This case study follows a nanobody against a PPC domain-containing protein from a Marinimicrobia bacterium; the sequence used may be one domain of that protein.

Target sequence: MNGQLSGIGAIKEIEVGAYDLAQKEYVTKKFDEIWELTSYQGNVLLKDGKPFIHAHITISNHSLDVKGGHLFEAQVGVVGEFILRKINTDGKREFDPAIGLACAAFN

Starting nanobody sequence: QVQLVESGGGSVQAGGSLRLSCAASGNISSIYKVGWFRQAPGKEREGVAALRIKLGIPYYADSVKGRFTVSLDNAKNTVYLQMNSLKPEDTALYYCAALLYPTAITFRTEEVYDYWGQGTQVTVSA

The predicted pose of the binder on its target:
Amino acid sequence: MNGQLSGIGAIKEIEVGAYDLAQKEYVTKKFDEIWELTSYQGNVLLKDGKPFIHAHITISNHSLDVKGGHLFEAQVGVVGEFILRKINTDGKREFDPAIGLACAAFN
Amino acid sequence: QVQLVESGGGSVQAGGSLRLSCAASGNISSIYKVGWFRQAPGKEREGVAALRIKLGIPYYADSVKGRFTVSLDNAKNTVYLQMNSLKPEDTALYYCAALLYPTAITFRTEEVYDYWGQGTQVTVSA
Repeated sequence: MNGQLSGIGAIKEIEVGAYDLAQKEYVTKKFDEIWELTSYQGNVLLKDGKPFIHAHITISNHSLDVKGGHLFEAQVGVVGEFILRKINTDGKREFDPAIGLACAAFN
Repeated sequence: QVQLVESGGGSVQAGGSLRLSCAASGNISSIYKVGWFRQAPGKEREGVAALRIKLGIPYYADSVKGRFTVSLDNAKNTVYLQMNSLKPEDTALYYCAALLYPTAITFRTEEVYDYWGQGTQVTVSA
């Protein structure tokens, strides 16, 4: 099933990053403490027949610092409220060697 | 293709230690994360630990944090789960699993893992 996923909440053990195209690698950072999940925007497409979730998030703390990026890992710290919307599409994840990532492909 | 073989299971008394091994073979350069899962009799399988292979970043379930340590031996292509201060509730069949590409979900979500080992039994007696 292909879909759009969005959510808010409070999460911990958070790994986020940004892609370095020249190195073809992500630069990541981990935050162990609880942060507000102020946005979660993602999609679910199939890669080799299995669900593959791609998401970017923003998080904030008590000082209202804002961080974010490509999501690698998080655990619920207090609560997570997510909505999954089914999307009728033939999109799937396929490796793009020029970019070095499994990119969305629509025919 | 990736193949995973667990070893190191056995019986131990409460308070003891065991080290599990997850030996990887095949196209192992593509492994992004290795997860450890366990299934006690009559219970759902649960994630207990994971390791981001390239960066060496570990993740733990709250129930094992402080007692279990995950690590990698690159020379042997083997991920270890060091289990200390074992409790009877740690009794389970332990599996390792490999995830080849990043996906934005907790390490405990078994459905996203691409390859699985057959499991190794850990039994902790009171």

Residues are numbered sequentially along each chain, so the nanobody numbers do not follow an antibody numbering scheme. No binding was measured here: the structures, and the effects of every change, come from a structure prediction model.

In the starting model, all three CDRs touch the target. From CDR1, the binder's Y32 packs on the target's F72, and K33 forms a salt bridge with E73. CDR2 covers a charged patch: R52 pairs with E15 and K54 with E25, while L55 packs on T28 and I57 on K30. Y59, at the end of CDR2, hydrogen-bonds to E15 and packs on K30 and E73. Nearby framework residues D62 and K65 pair with K12 and E13.

The long CDR3 meets a greasier surface. Y101 packs on K47 and F52, P102 on F72, and I105 on I53. A104 sits against I53, A55 and L71, and its backbone hydrogen-bonds with that of I53. Further along the loop, T106 and F107 reach E73, R108 reaches Q75, and the backbones of Y113 and D114 hydrogen-bond to K50.

## Step 1: Y59T

The change replaces the tyrosine at the end of CDR2 with threonine. Y59 hydrogen-bonds to the target's E15 and packs on K30 and E73, so one side chain serves three target residues.

It seems that the Y59T variant binds the target less strongly than the working design, as far as the model can predict. The starting design therefore stays in place. The model does not settle on a position for T59, so no new contacts can be named. A likely reason is size: threonine is much smaller than tyrosine and has no aromatic ring to lay against K30 and E73.

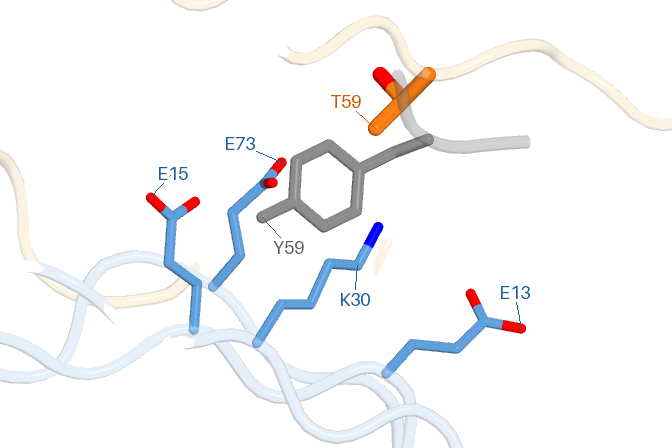
Close-up of Y59T near target residues E13, E15, K30 and E73, with the old side chain in gray, the new one in orange and the target's residues in blue. Here and below, any dashes link polar atoms that lie close in one sampled model; only those that persist from model to model count as bonds in the text.

## Step 2: Y101D

Y101 lies early in CDR3, where its ring packs on the target's K47 and F52. The change puts a shorter, negatively charged aspartate there.

The computed annotation for Y101D reads: probably a better binder. The change is carried forward. D101 still packs on K47 and F52, and it adds a salt bridge with K47. Some neighboring contacts disappear, including P102 on F72 and the backbone hydrogen bond from A104 to Y40. The likely gain is charge: aspartate is opposite in charge to the lysine it faces, which may outweigh those losses.

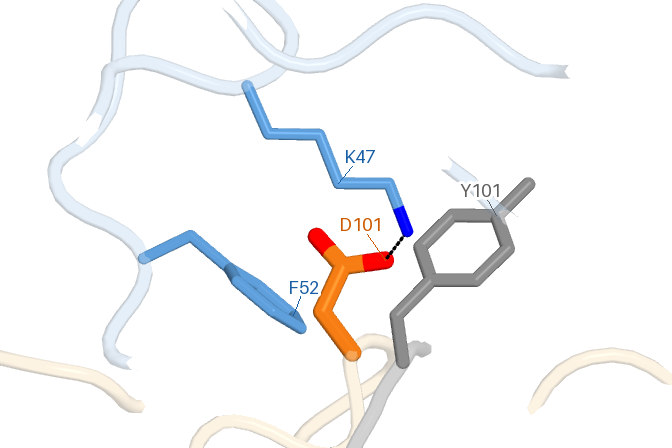
Close-up of Y101D beside target residues K47 and F52.

## Step 3: Y59K

Position 59 comes up again, this time with lysine. The tyrosine in the working design still hydrogen-bonds to E15 and packs on K30 and E73. Lysine is long and positively charged, which could suit the two glutamates but not the target's own lysine.

Our model suggests that Y59K strongly hinders recognition of the target, and the working design keeps Y59. K59 has no reliably modelled position, so its contacts cannot explain the size of the predicted loss. What lysine shares with the threonine tried earlier is the lack of an aromatic ring, which may be what this spot needs.

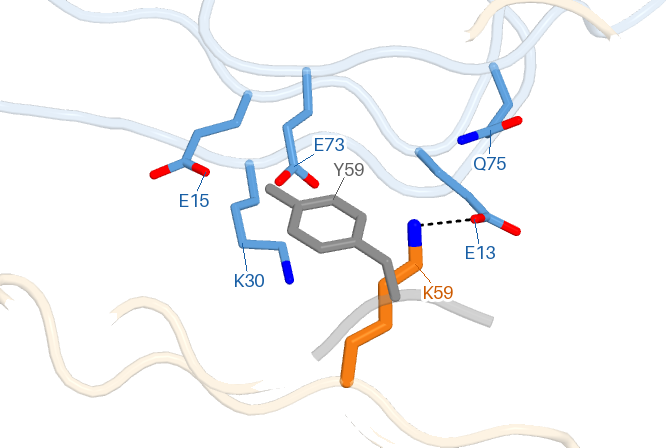
Close-up of Y59K near target residues E13, E15, K30, E73 and Q75.

## Step 4: Y32L

Y32, in CDR1, packs on the target's F72. Leucine keeps the position greasy but removes the ring and the hydroxyl.

Scored Y32L. Predicted verdict: loss. The change is dropped. L32 still packs on F72, so the direct contact survives in some form. Elsewhere, P102 gains contacts with the target's Y26, H70 and F72, but the salt bridges from D62 to K12 and from K65 to E13 are gone, as is the packing of T103 on F52. One plausible reading is that an aromatic side chain suits F72 better than a merely greasy one.

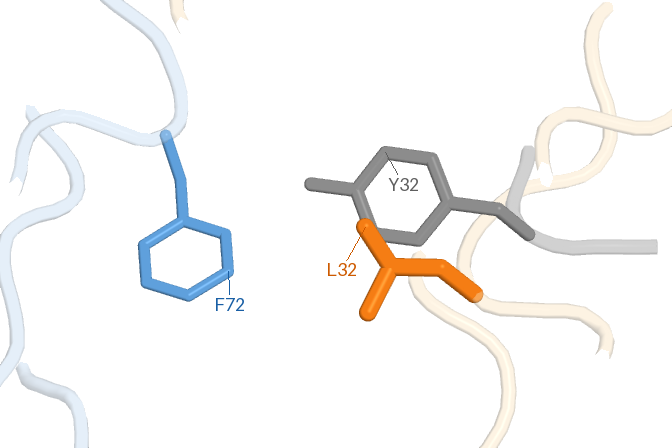
Close-up of Y32L against target residue F72.

## Step 5: D114S

D114 sits near the end of CDR3. In the working design its side chain forms a salt bridge with the target's K50. Serine is smaller and carries no charge.

It seems that the D114S variant would bind the target about as strongly as the working design, by the model's estimate. With no predicted advantage, it is not adopted. S114 replaces the salt bridge with a hydrogen bond to K50. Since K50 keeps a polar partner, the missing charge may matter little here.

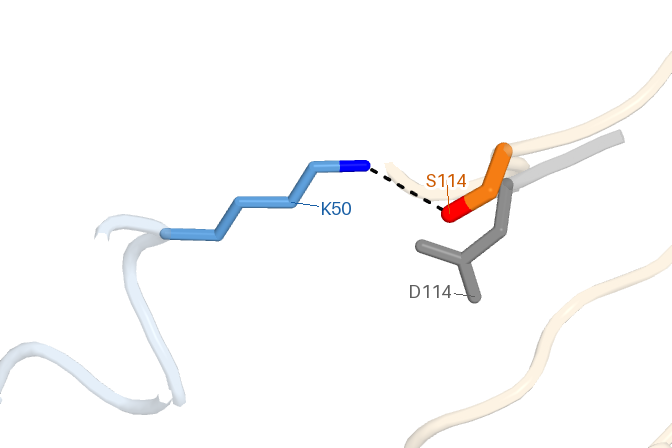
Close-up of D114S beside target residue K50.

## Step 6: I105K

I105, in the middle of CDR3, packs on the target's I53, one greasy side chain against another. The change brings in lysine, which is longer and positively charged.

The computed annotation for I105K reads: probably a much worse binder. The working design keeps its isoleucine. No dependable placement emerges for K105, so there is no replacement contact to describe. The likely problem is polarity, because a charged side chain is a poor match for isoleucine.

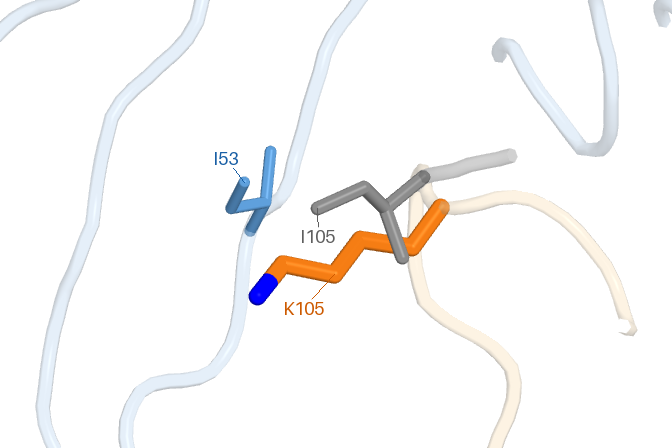
Close-up of I105K beside target residue I53.

## Step 7: I57T

In CDR2, I57 packs on the target's K30. Threonine is similar in shape to isoleucine but smaller and more polar.

Our model suggests that I57T severely hinders recognition of the target, and the change is set aside. The position of T57 is left uncertain. The loss of greasy surface is a reasonable suspect, though the model shows no contacts that would confirm it.

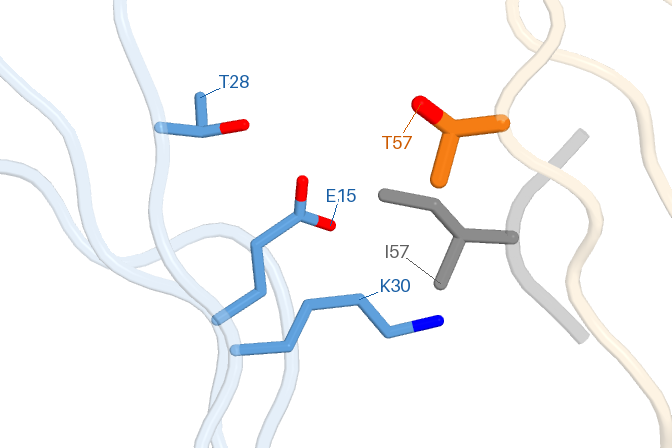
Close-up of I57T near target residues E15, T28 and K30.

## Step 8: L55Q

L55, also in CDR2, makes only slight contact with the target's E15 and T28 in the working design. Glutamine is about as long as leucine, but polar.

Scored L55Q. Predicted verdict: a large loss. L55 stays. Q55 cannot be placed with confidence, and the light contacts of L55 do not account for so large an effect. The cause remains open.

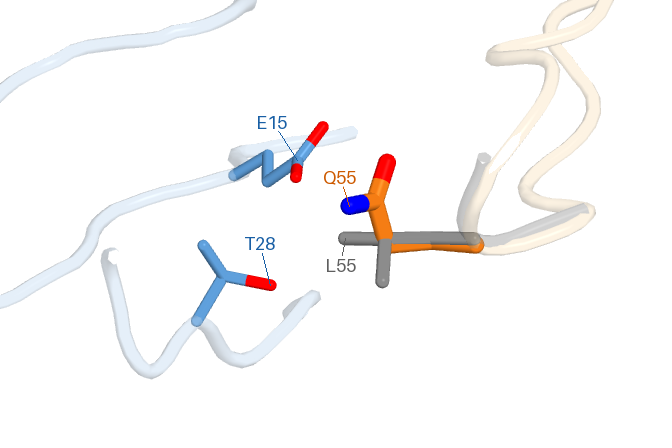
Close-up of L55Q near target residues E15 and T28, with the variant laid onto the earlier design's pose.

## Step 9: I57E

The CDR2 isoleucine that packs on K30 is now exchanged for glutamate. On charge alone the idea looks appealing, since glutamate is negative and K30 is positive.

It seems that the I57E variant would bind the target far less strongly than the working design, according to the model. I57 remains. The modelled location of E57 is not trustworthy, so no salt bridge to K30 can be claimed. Threonine and glutamate, both more polar than isoleucine, are each predicted to do badly here, which suggests that the position needs a greasy side chain.

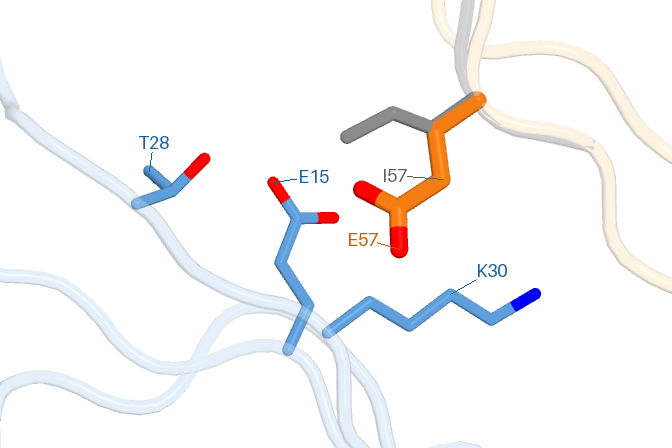
Close-up of I57E near target residues E15, T28 and K30, with the variant laid onto the earlier design's pose.

## Step 10: V112F

V112, late in CDR3, has no consistent contact with the target. Phenylalanine is larger and aromatic.

The computed annotation for V112F reads: probably a better binder. The working design now carries F112. The new side chain packs on the target's P51, and the backbone at this position hydrogen-bonds to K50. The larger ring probably reaches a surface that valine leaves uncovered.

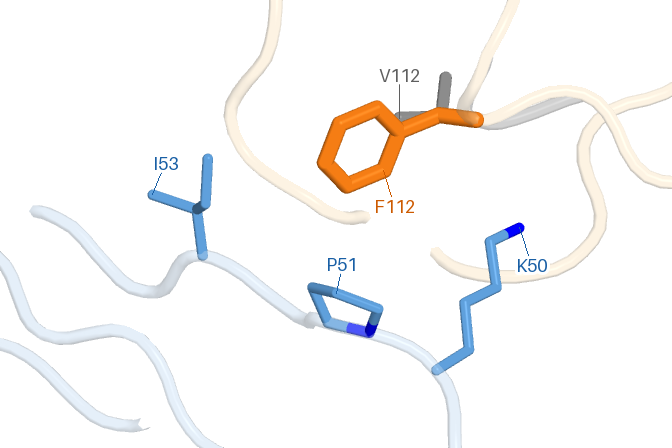
Close-up of V112F near target residues K50, P51 and I53.

## Step 11: T106S

T106, in CDR3, hydrogen-bonds to the target's E73. Serine keeps the hydroxyl but loses a methyl group.

Our model suggests that T106S does not noticeably affect recognition of the target, so T106 is retained. S106 has only faint contact with E73 and A74, and the hydrogen bond is no longer seen. That bond may therefore contribute little to the predicted binding.

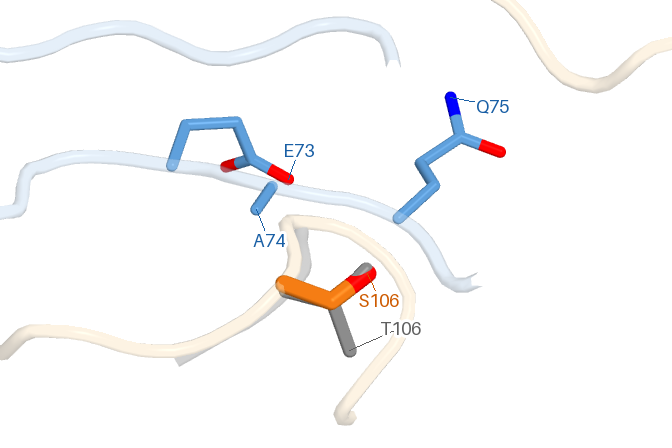
Close-up of T106S near target residues E73, A74 and Q75.

## Step 12: L55N, I57L and A104S

Three changes arrive together. In CDR2, L55 packs on the target's T28 and I57 on K30. In CDR3, A104 packs on I53 and L71, and its backbone pairs with that of I53. The replacements are asparagine, leucine and serine.

Scored L55N, I57L and A104S together. Predicted verdict: gain. All three are carried forward. N55 hydrogen-bonds to E15, and L57 packs on both E15 and K30. S104 keeps the backbone pairing, adds side-chain hydrogen bonds to the backbones of I53, A55 and L71, and packs on those three residues and H54. K33 also gains a hydrogen bond to the backbone of F72. The added contacts fit the result, but nothing here separates the contribution of one change from the others.

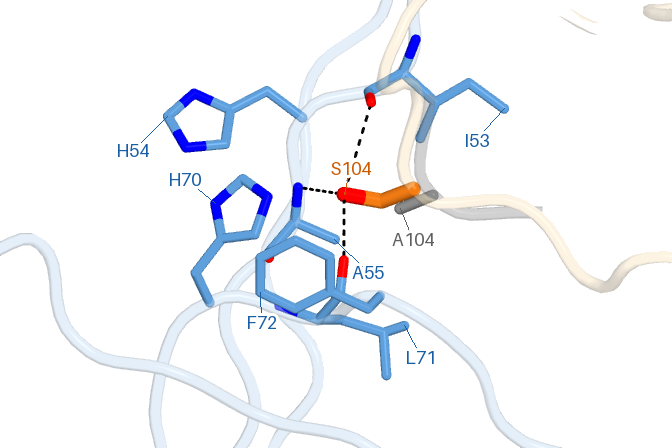
Close-up of A104S among target residues I53, H54, A55, H70, L71 and F72.

## Step 13: R108Q

R108, in the later part of CDR3, hydrogen-bonds to the target's Q75. Glutamine is shorter and uncharged.

It seems that the R108Q variant would bind the target about as strongly as the working design, in the model's view. R108 stays. Q108 just grazes Q75. As Q75 is itself uncharged, the positive charge of arginine is probably not essential here.

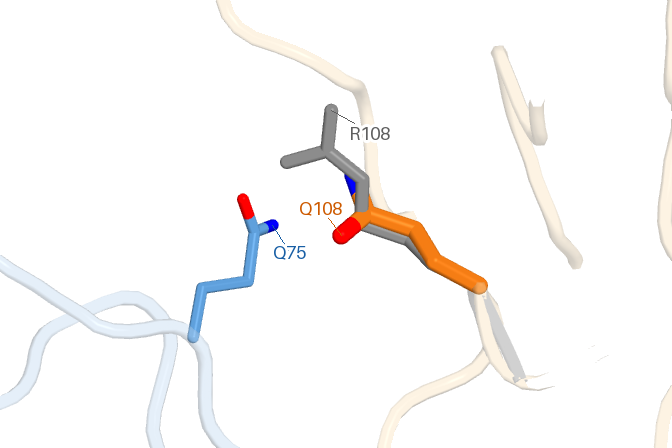
Close-up of R108Q beside target residue Q75.

## Step 14: F112T

The phenylalanine at position 112 now packs on the target's P51 and I53, while its backbone hydrogen-bonds to K50. The change to threonine takes away the ring.

The computed annotation for F112T reads: probably a worse binder. F112 is kept. T112 retains the backbone hydrogen bond to K50 but loses the packing on P51 and I53. That points to the greasy aromatic surface as the useful feature.

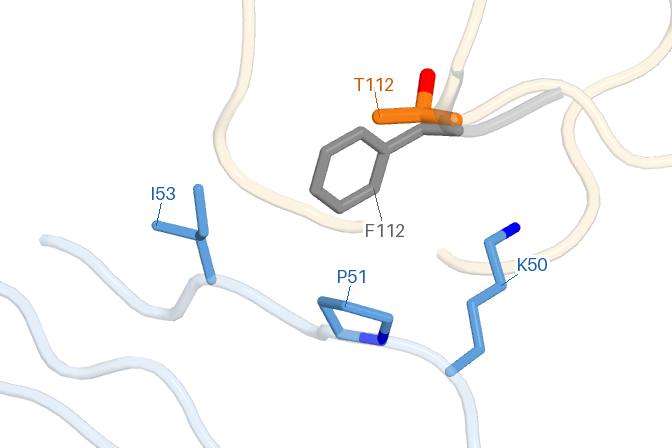
Close-up of F112T near target residues K50, P51 and I53.

## Step 15: Y32V, T103I and R108S

This step again combines three changes. Y32 packs on the target's F72. T103 packs on F52 and hydrogen-bonds to the backbone of I53 through its side chain. R108 hydrogen-bonds to Q75. Valine, isoleucine and serine take their places.

Our model suggests that the trio strongly hinders recognition of the target, and none of it is adopted. V32 and S108 show no lasting contact with the target. I103 still packs on F52 but, lacking a hydroxyl, cannot keep the side-chain hydrogen bond. K33 also loses its hydrogen bond to the backbone of F72. The losses are spread across the interface, so the blame cannot be assigned to one change.

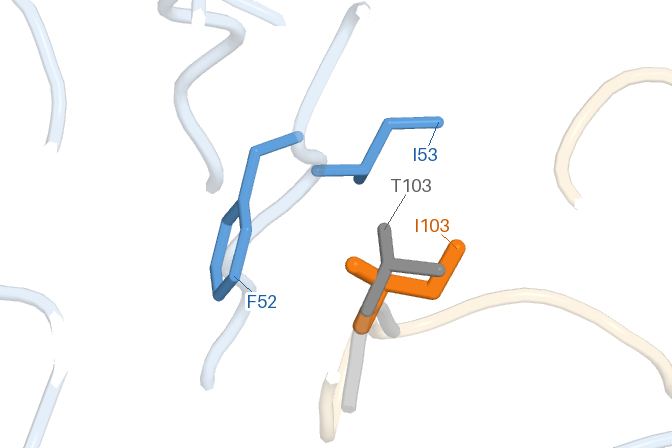
Close-up of T103I beside target residues F52 and I53.

## Step 16: Y59G, L99F and S104N

Y59 still hydrogen-bonds to the target's E15 and packs on K30 and E73. L99, at the start of CDR3, lightly touches K50. S104 hydrogen-bonds to the backbones of I53, A55 and L71 and packs closely around them. The changes are to glycine, phenylalanine and asparagine.

Scored Y59G, L99F and S104N together. Predicted verdict: a large loss. The working design is unchanged. None of the three new residues has a firm modelled position. Removing the side chain of Y59 may well contribute, given the earlier predictions there, but the separate effects are unknown.

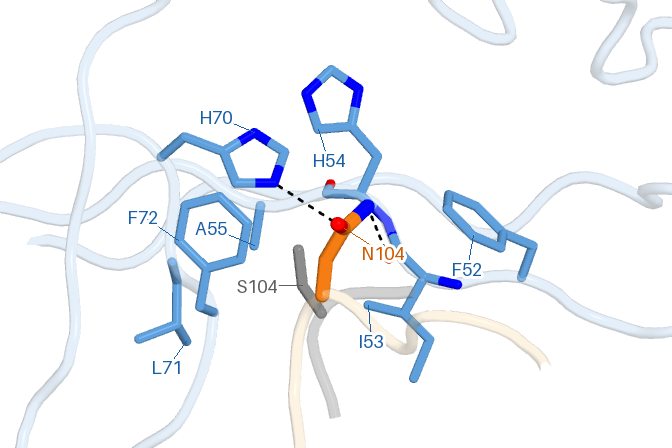
Close-up of S104N among target residues F52, I53, H54, A55, H70, L71 and F72.

## The finished design

The best design by prediction is the one that carries Y101D, V112F, L55N, I57L and A104S. It is predicted to bind far better than the starting nanobody, and its modelled interface is held with moderate confidence.

Final nanobody sequence: QVQLVESGGGSVQAGGSLRLSCAASGNISSIYKVGWFRQAPGKEREGVAALRIKNGLPYYADSVKGRFTVSLDNAKNTVYLQMNSLKPEDTALYYCAALLDPTSITFRTEEFYDYWGQGTQVTVSA

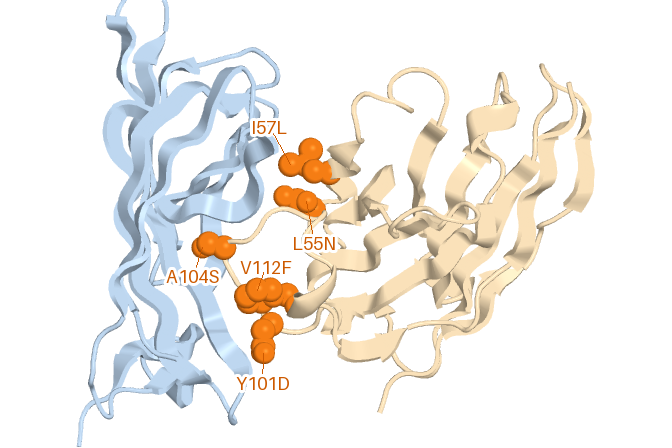
The whole final complex, with the target in pale blue, the binder in pale orange and the side chains that differ from the start shown as orange spheres.

## What this target wants from a binder

The predictions favor a binder that matches two kinds of surface. On the CDR2 side, Y59 should stay: threonine and lysine are each predicted to weaken binding, and glycine appears in a losing trio. Position 57 favors a greasy side chain over K30. Isoleucine serves, leucine appears in a winning trio, and threonine and glutamate both fare very poorly. Position 55 is less clear: glutamine alone does badly, while asparagine is part of that same winning trio.

In CDR1, an aromatic residue at position 32 is favored against F72, since leucine does worse and valine belongs to a losing trio.

Along CDR3, the predictions favor a negative charge at position 101 to meet K47, a greasy residue at 105 to meet I53, and phenylalanine at 112 to cover P51 and I53. A small residue suits position 104, where serine may add hydrogen bonds, though its benefit was never isolated. Positions 106, 108 and 114 look more forgiving, at least toward serine, glutamine and serine respectively.

The main things to avoid are polar or charged side chains at 57, lysine at 105, and the loss of aromatic rings at 32, 59 and 112. An opposite charge nearby is not enough by itself: it appears to help at 101, but not at 57.